Interviewer: The target is a DUF7698 domain-containing protein from Actinomycetes: MNTIEALETQVACRTQTSHRAVLTAYMDTQKADNELLDFFGVIFDADIPAIITELKELGIGEFTISVGQTDMATLLWSFAEHGAAVNGLVKVKSAYVDWTTGEHPMVPAFHLTIT

The starting antibody Fv, numbered sequentially along its heavy (H:) and light (L:) chains, is: VH: EVQLEESGPELVRPGTSVKISCKASGYTFTDYAMGWVKQRPGHGFEWIGDINLFYGFKTNNEKFRGKAILTADTSSSTAYMQLSSLTSEDSAVYFCARVRISGGTIDYWGQGTSVTVSS VL: DIVLTQAAFSNPVTLGASASISCRSSKSLSLIPGFADLYWYLQKPGQSPQLLIYQGSVRFSGAPDRFSGSGSGTDFTLRISRVEAEDVGVYYCAQSFDMPYTFGGGTKLEIK

Predicted complex (target, then binder):
Amino acid sequence: MNTIEALETQVACRTQTSHRAVLTAYMDTQKADNELLDFFGVIFDADIPAIITELKELGIGEFTISVGQTDMATLLWSFAEHGAAVNGLVKVKSAYVDWTTGEHPMVPAFHLTIT
Amino acid sequence: EVQLEESGPELVRPGTSVKISCKASGYTFTDYAMGWVKQRPGHGFEWIGDINLFYGFKTNNEKFRGKAILTADTSSSTAYMQLSSLTSEDSAVYFCARVRISGGTIDYWGQGTSVTVSS
Amino acid sequence: DIVLTQAAFSNPVTLGASASISCRSSKSLSLIPGFADLYWYLQKPGQSPQLLIYQGSVRFSGAPDRFSGSGSGTDFTLRISRVEAEDVGVYYCAQSFDMPYTFGGGTKLEIK
């Protein structure tokens, strides 16, 4: 069962109680047709513990962060403190559509692993 | 405390251009996209497009290709929309709107800029 | 383009009663049950729109708790319990599921 398939199974059971950042990331990942869950939207530091807790409960061991925000170093540090460390730099499809080509542009992202 | 302040009303002639500004305050400007929406009586709301302020990506409604050009100046936290080759169909109220990058939620709107194109 | 259909007027309601406003989409807006790329906005007379509900059912932090959103797939409902005079205006649904993003035609809420 791939990461997106697992999310669809468990998120459907938890839509009323699931953390909204994770649910929004699922929708963006599906629209861009990425294989791994990608966080394209702004991530607030205060949400990081809850995000990681939900990912662990869903059995998700890896994900990407493609959002461009001003505090990336602090953000990645906080993820690492809560058990999700940067494993590398990758490129993923952005949730935005390049309207001249009709395609999702490739953007840089951090690849993170849990536990 | 999130505020989007648009430039004042415009009365312009057909065939000219107009540039509407939207100054943002109370949040980190580049953490959100800026969208633009047109409202005319009898036509409701029409989404014009968004500009991602971190990456510079633009997403536009095809209906407005060549009509609207979206830009921004991050140093002044100000977004712009230029409307060109104005006709009476462009007479409307234009809103800037803060867009959550993920999901596309418009959570705050400017006060609107009235553009009147008169012959 | 996704068409969002709303009736132009709600049934008039008395102050303190409940009101419901419907929105029908020409295409499903849900990939996951209970989570849709659908929004509800209120435009009061002479004002800009304000967000009430996003993701089909999540109340925006600035919206009064008497507003609730429900529905999935193609059929969505905004409910207003205990309608107040300040709730007068036009209610719009909107979608961000597919480009171009689109709005419903609006439903005017009237107090009798």

Designer: Every structure and binding effect here is computed rather than measured.

Interviewer: What does L:F35K + L:F97Y do?

Designer: It is predicted to impair binding greatly, so the starting design stays. L:Phe35 in CDR-L1 lies against the target's helical Leu23, Thr24 and Met27, while L:Phe97 in CDR-L3 only grazes target Lys31. The mutant cannot be placed reliably. Lysine probably suits that largely nonpolar patch poorly, though either mutation could be responsible.

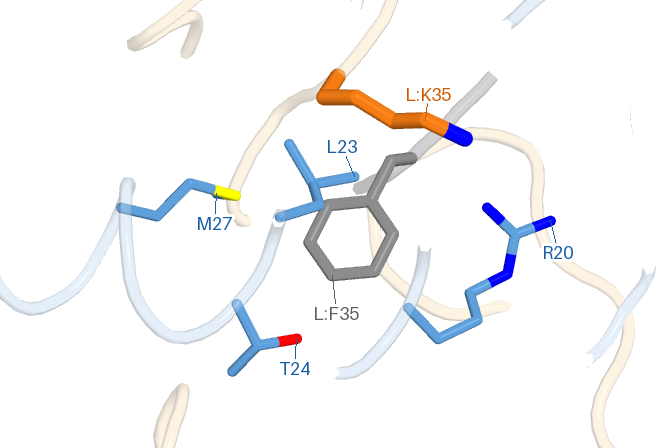
L:F35K beside target Leu23, Thr24 and Met27, with the old side chain gray, the new orange and the target blue. Only one of the repeated predictions is pictured each time, with dashes for its possible hydrogen bonds; the text goes by what most predictions agree on, which may be fewer bonds.

Interviewer: And H:T59G + L:M99A?

Designer: Predicted affinity rises, and both mutations are carried forward. In CDR-H2, H:Thr59 hardly reaches the target, whereas the glycine backbone hydrogen-bonds to its Tyr96. In CDR-L3, L:Met99 has no lasting contact, but alanine meets target Trp99, as H:Trp47 and L:Pro100 now do. Smaller side chains may let this target loop settle differently, although some other contacts with it disappear.

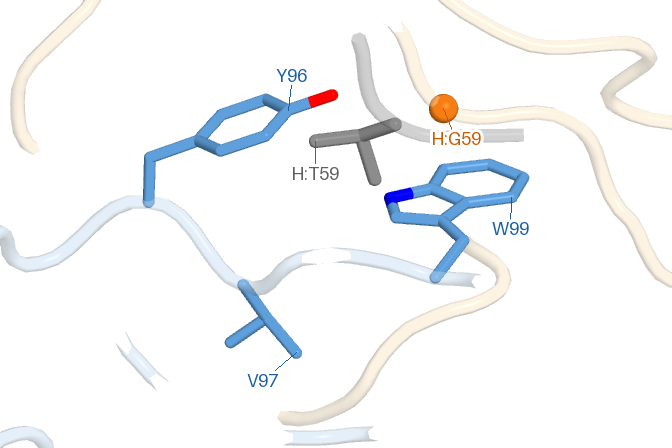
H:T59G with target Tyr96, Val97 and Trp99.

Interviewer: How does L:I32L compare with the best design so far?

Designer: Predicted affinity is essentially unchanged, so isoleucine stays. This CDR-L1 residue touches target Leu23, Tyr26 and Met27. Leucine keeps only Tyr26, a loss that makes no evident difference here.

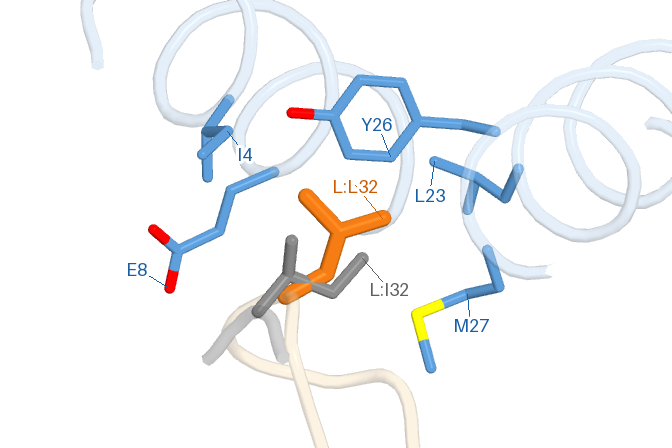
L:I32L with target Leu23, Tyr26 and Met27.

Interviewer: What about L:P33A + L:D37M?

Designer: This CDR-L1 pair is predicted to impair binding and is dropped. L:Asp37 forms a salt bridge with target Lys31, which methionine trades for contact with target Met27. L:Pro33 has no stable partner, and alanine merely brushes target Val11 and Arg14. Losing the charge pair is a plausible cause, but removing proline may also alter the loop.

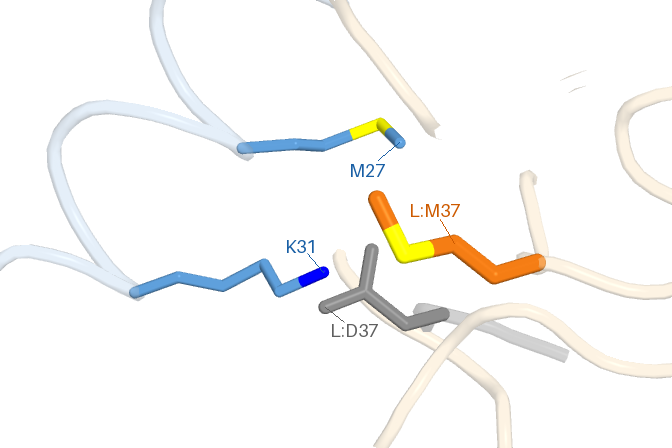
L:D37M near target Met27 and Lys31.

Interviewer: How does H:Y55L + L:V58I fare?

Designer: Predicted affinity falls sharply, and neither is kept. H:Tyr55 in CDR-H2 rests on target Val107, and L:Val58 in CDR-L2 on target Arg20. Both replacements are hydrophobic, so shape may matter, but the mutant has no dependable pose to show how.

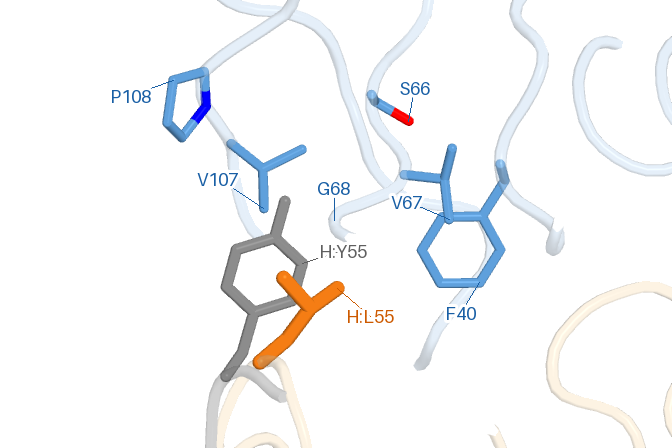
H:Y55L among target Phe40, Val67, Val107 and Pro108.

Interviewer: What happens with H:D31S + L:Y54R?

Designer: The pair is predicted to impair binding severely and is discarded. H:Asp31 in CDR-H1 touches target Val42 and Gln69 and hydrogen-bonds to the backbone of Thr70. Framework residue L:Tyr54 makes no persistent target contact. The mutant's placement is uncertain; serine might be too short, or arginine might disturb its surroundings.

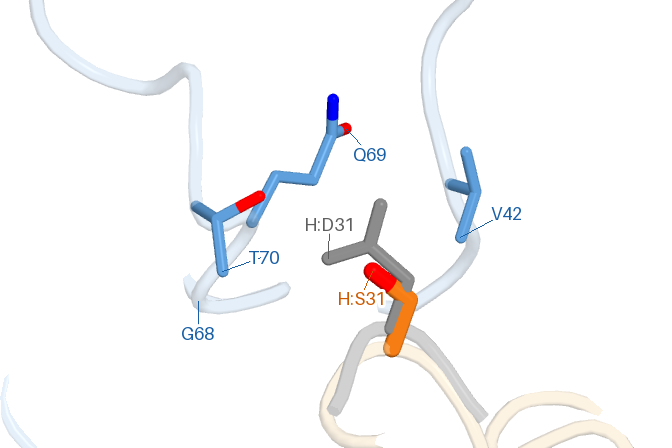
H:D31S with target Val42, Gln69 and Thr70.

Interviewer: And H:S102N + L:Y54L?

Designer: Predicted affinity falls, so the best design so far stands. H:Ser102 in CDR-H3 hydrogen-bonds to target Asp28, while asparagine sits against target Gly41 instead. Neither L:Tyr54 nor its replacement engages the target steadily. The lost bond may matter, though an indirect framework effect is also possible.

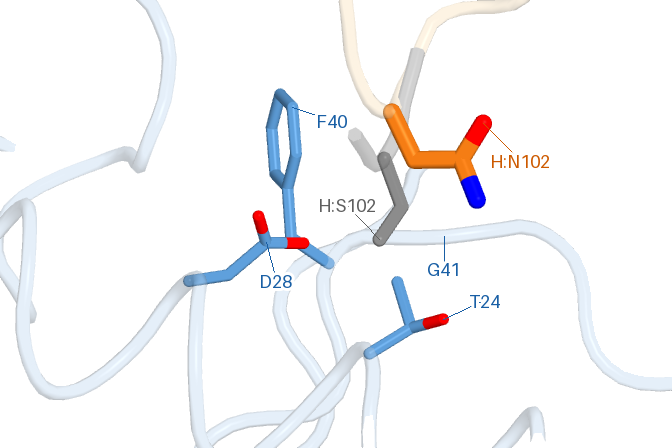
H:S102N near target Asp28, Phe40 and Gly41.

Interviewer: What does H:S102R do alone?

Designer: It is predicted to improve binding and is adopted. Arginine gives up serine's bond but lies along target Thr24 and Ala25 and hydrogen-bonds to the backbone of Phe40, Gly41 and Val42. Target Asp28 now bonds to the backbone of H:Gly103. A long side chain tipped with hydrogen-bond donors seems well suited to spanning this helix and loop.

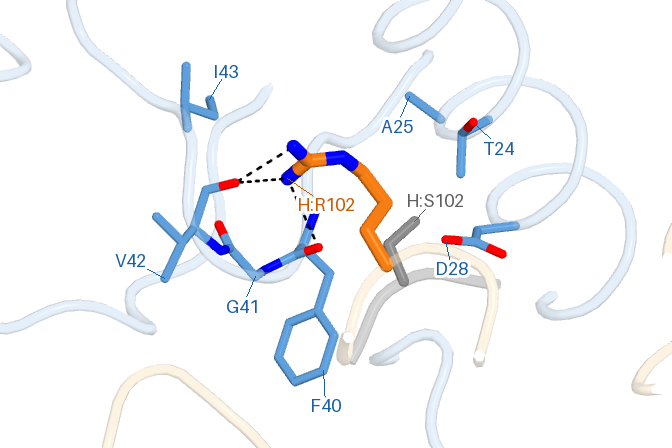
H:S102R with target Thr24, Ala25, Asp28, Phe40, Gly41 and Val42.

Interviewer: What about its neighbor, with H:I101D?

Designer: Predicted affinity drops steeply, so isoleucine remains. H:Ile101 covers target Phe40 and Gly41, whereas aspartate holds no contact. H:Arg102 also leaves target Thr24 and Ala25 for a salt bridge with Asp28. A charge probably fits poorly beside the aromatic ring, and the new bridge does not compensate.

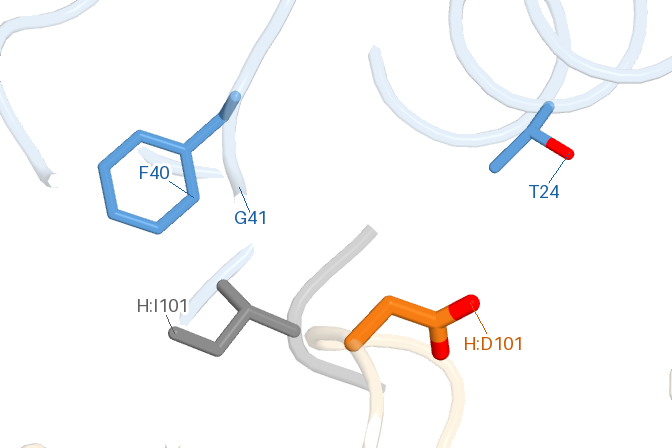
H:I101D beside target Thr24, Phe40 and Gly41.

Interviewer: How does H:F57V + L:I32Q come out?

Designer: A large fall in predicted affinity rules it out. H:Phe57 in CDR-H2 nestles against target Tyr96, Pro105 and Val107, and L:Ile32 at this stage touches target Glu8, Tyr26 and Met27. No trustworthy pose emerges for the mutant. Shrinking one hydrophobic side chain and making the other polar could undermine both patches.

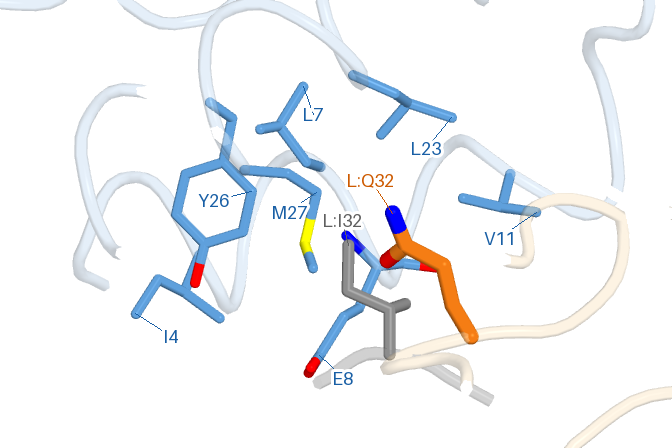
L:I32Q with target Glu8, Val11, Tyr26 and Met27.

Interviewer: And H:F57Y + L:V58A?

Designer: That mutant is predicted to impair binding and is set aside. Tyrosine keeps target Pro105 but loses Val107 and Tyr96, including a backbone hydrogen bond to the latter. Alanine still touches target Arg20, though the hydrogen bonds there rearrange. The added hydroxyl may fit badly, but its effect is not isolated.

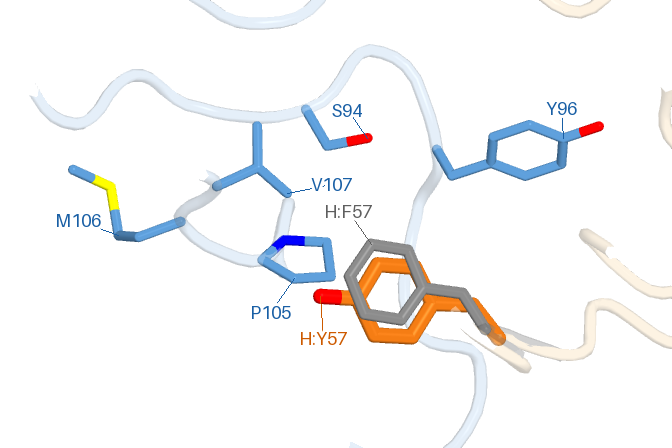
H:F57Y near target Tyr96, Pro105 and Val107.

Interviewer: What does L:I32L do now that H:Arg102 is present?

Designer: This time predicted affinity falls, and isoleucine is retained. Leucine keeps target Tyr26 but exchanges Glu8 and Met27 for Val11 and Ala12, while H:Arg102 loses target Ala25. Even a conservative mutation appears to depend on the rest of the interface.

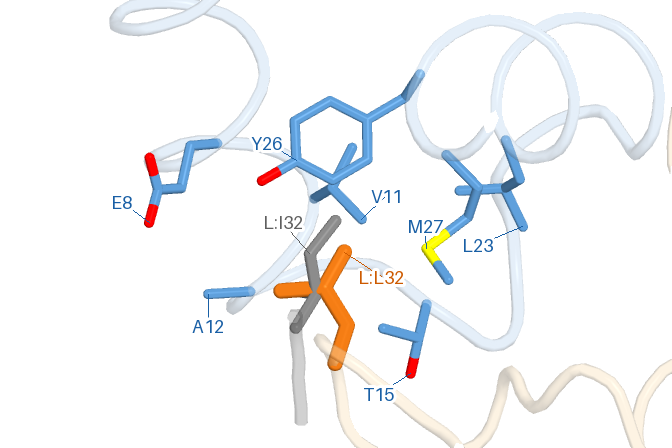
L:I32L among target Glu8, Val11, Ala12, Tyr26 and Met27.

Interviewer: How about L:P33T?

Designer: It is predicted to impair binding greatly, so proline stays. L:Pro33 has no regular target partner, threonine only skims target Val11, and L:Ile32 loses target Glu8. These small changes do not explain so large an effect. Proline's restricted backbone may help shape CDR-L1.

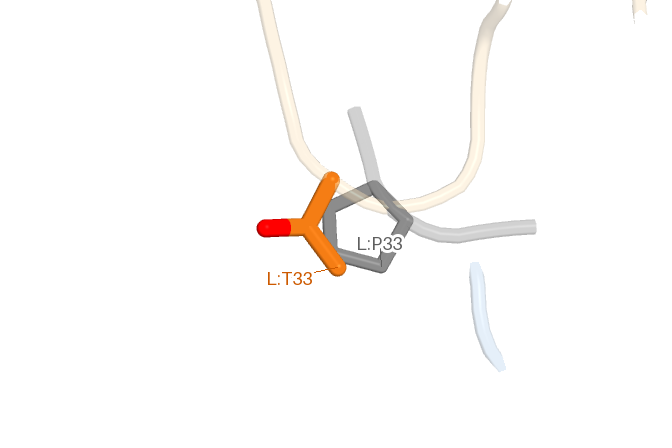
L:P33T, with no target residue near enough to be drawn.

Interviewer: What comes of L:L31A + L:Q55R?

Designer: Predicted affinity falls a long way, and both are rejected. L:Leu31 in CDR-L1 leans on target Met27 and Gln30, contacts that alanine lacks. L:Gln55 in CDR-L2 hydrogen-bonds to target Arg20 and Thr24; arginine keeps Thr24 but bonds to the Arg20 backbone instead. Lost hydrophobic contact and neighboring positive charges could each contribute.

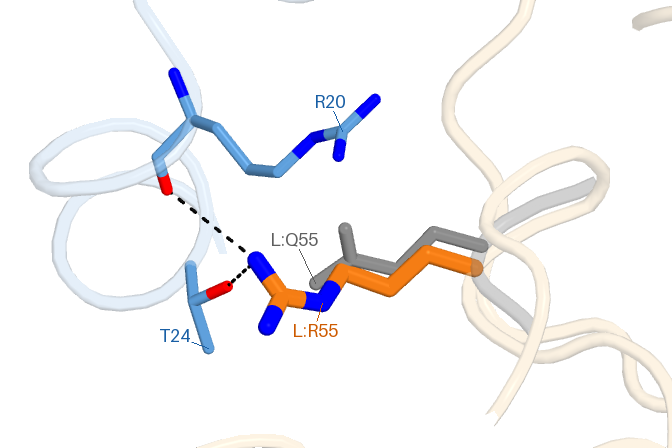
L:Q55R beside target Arg20 and Thr24.

Interviewer: And H:R102F?

Designer: The mutation is predicted to impair binding heavily, so arginine remains. Phenylalanine reaches target Phe40 and Gly41, but its ring cannot donate hydrogen bonds to their backbone. H:Phe54 and H:Tyr55 also lose interactions with target Val67. Bulk alone apparently cannot replace arginine's polar tip.

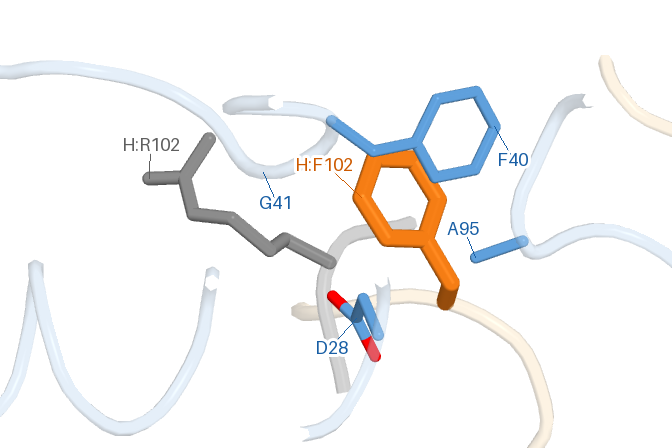
H:R102F near target Asp28, Phe40 and Gly41, with the old binder laid onto the new pose.

Interviewer: What does H:F57W + L:I32L give?

Designer: Predicted affinity rises, and both are kept. Tryptophan retains contact with target Tyr96, Pro105 and Val107 and adds Phe40 and Ser94, while the backbone hydrogen bond to Tyr96 passes to H:Lys58. Leucine holds target Glu8 and Tyr26 and swaps Met27 for Val11. Since L:I32L alone lowers predicted affinity in the same background, the larger ring probably drives the gain, although the two may cooperate.

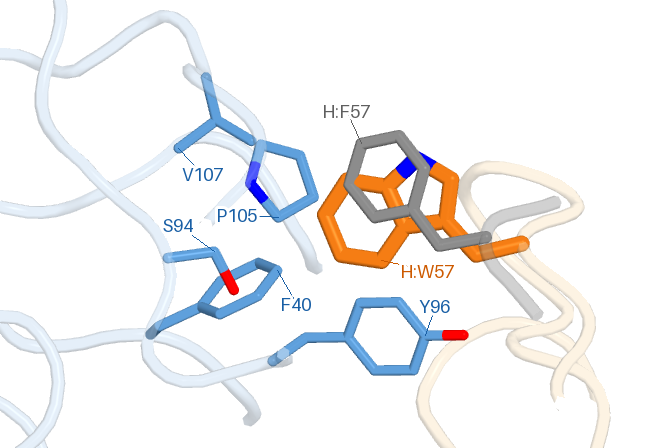
H:F57W with target Phe40, Ser94, Tyr96, Pro105 and Val107.

Interviewer: Which design is best overall?

Designer: The one carrying H:F57W + H:T59G + H:S102R + L:I32L + L:M99A. Its predicted affinity is far above that of the start, and its interface is modelled with confidence: VH: EVQLEESGPELVRPGTSVKISCKASGYTFTDYAMGWVKQRPGHGFEWIGDINLFYGWKGNNEKFRGKAILTADTSSSTAYMQLSSLTSEDSAVYFCARVRIRGGTIDYWGQGTSVTVSS VL: DIVLTQAAFSNPVTLGASASISCRSSKSLSLLPGFADLYWYLQKPGQSPQLLIYQGSVRFSGAPDRFSGSGSGTDFTLRISRVEAEDVGVYYCAQSFDAPYTFGGGTKLEIK

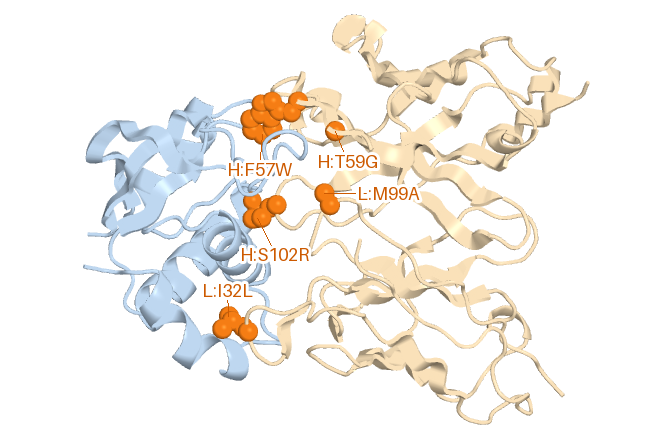
The whole final complex, with the target pale blue, the binder pale orange and side chains that differ from the start as orange spheres.

Interviewer: What does this target want from a binder?

Designer: On the heavy chain, the predictions favor a broad aromatic, H:Trp57, against target Phe40, Tyr96, Pro105 and Val107, with H:Tyr55 alongside. At the target's Phe40 to Val42 loop, they favor hydrophobic H:Ile101 next to a long hydrogen-bond donor, H:Arg102, with H:Asp31 bonding to nearby target Thr70. Small H:Gly59 and L:Ala99 are favored as a pair.

On the light chain, they favor nonpolar L:Leu31, L:Leu32 and L:Phe35 over the target's helical surface around Tyr26 and Met27. Polar partners flank that patch: L:Asp37 for target Lys31, and L:Gln55 for target Arg20 and Thr24. Several preferences on both chains rest on paired mutations and are therefore less certain.

The predictions argue most clearly against putting an acid in place of H:Ile101, trading the hydrogen bonds of H:Arg102 for nonpolar bulk, or replacing L:Pro33, even though it has no stable contact with the target.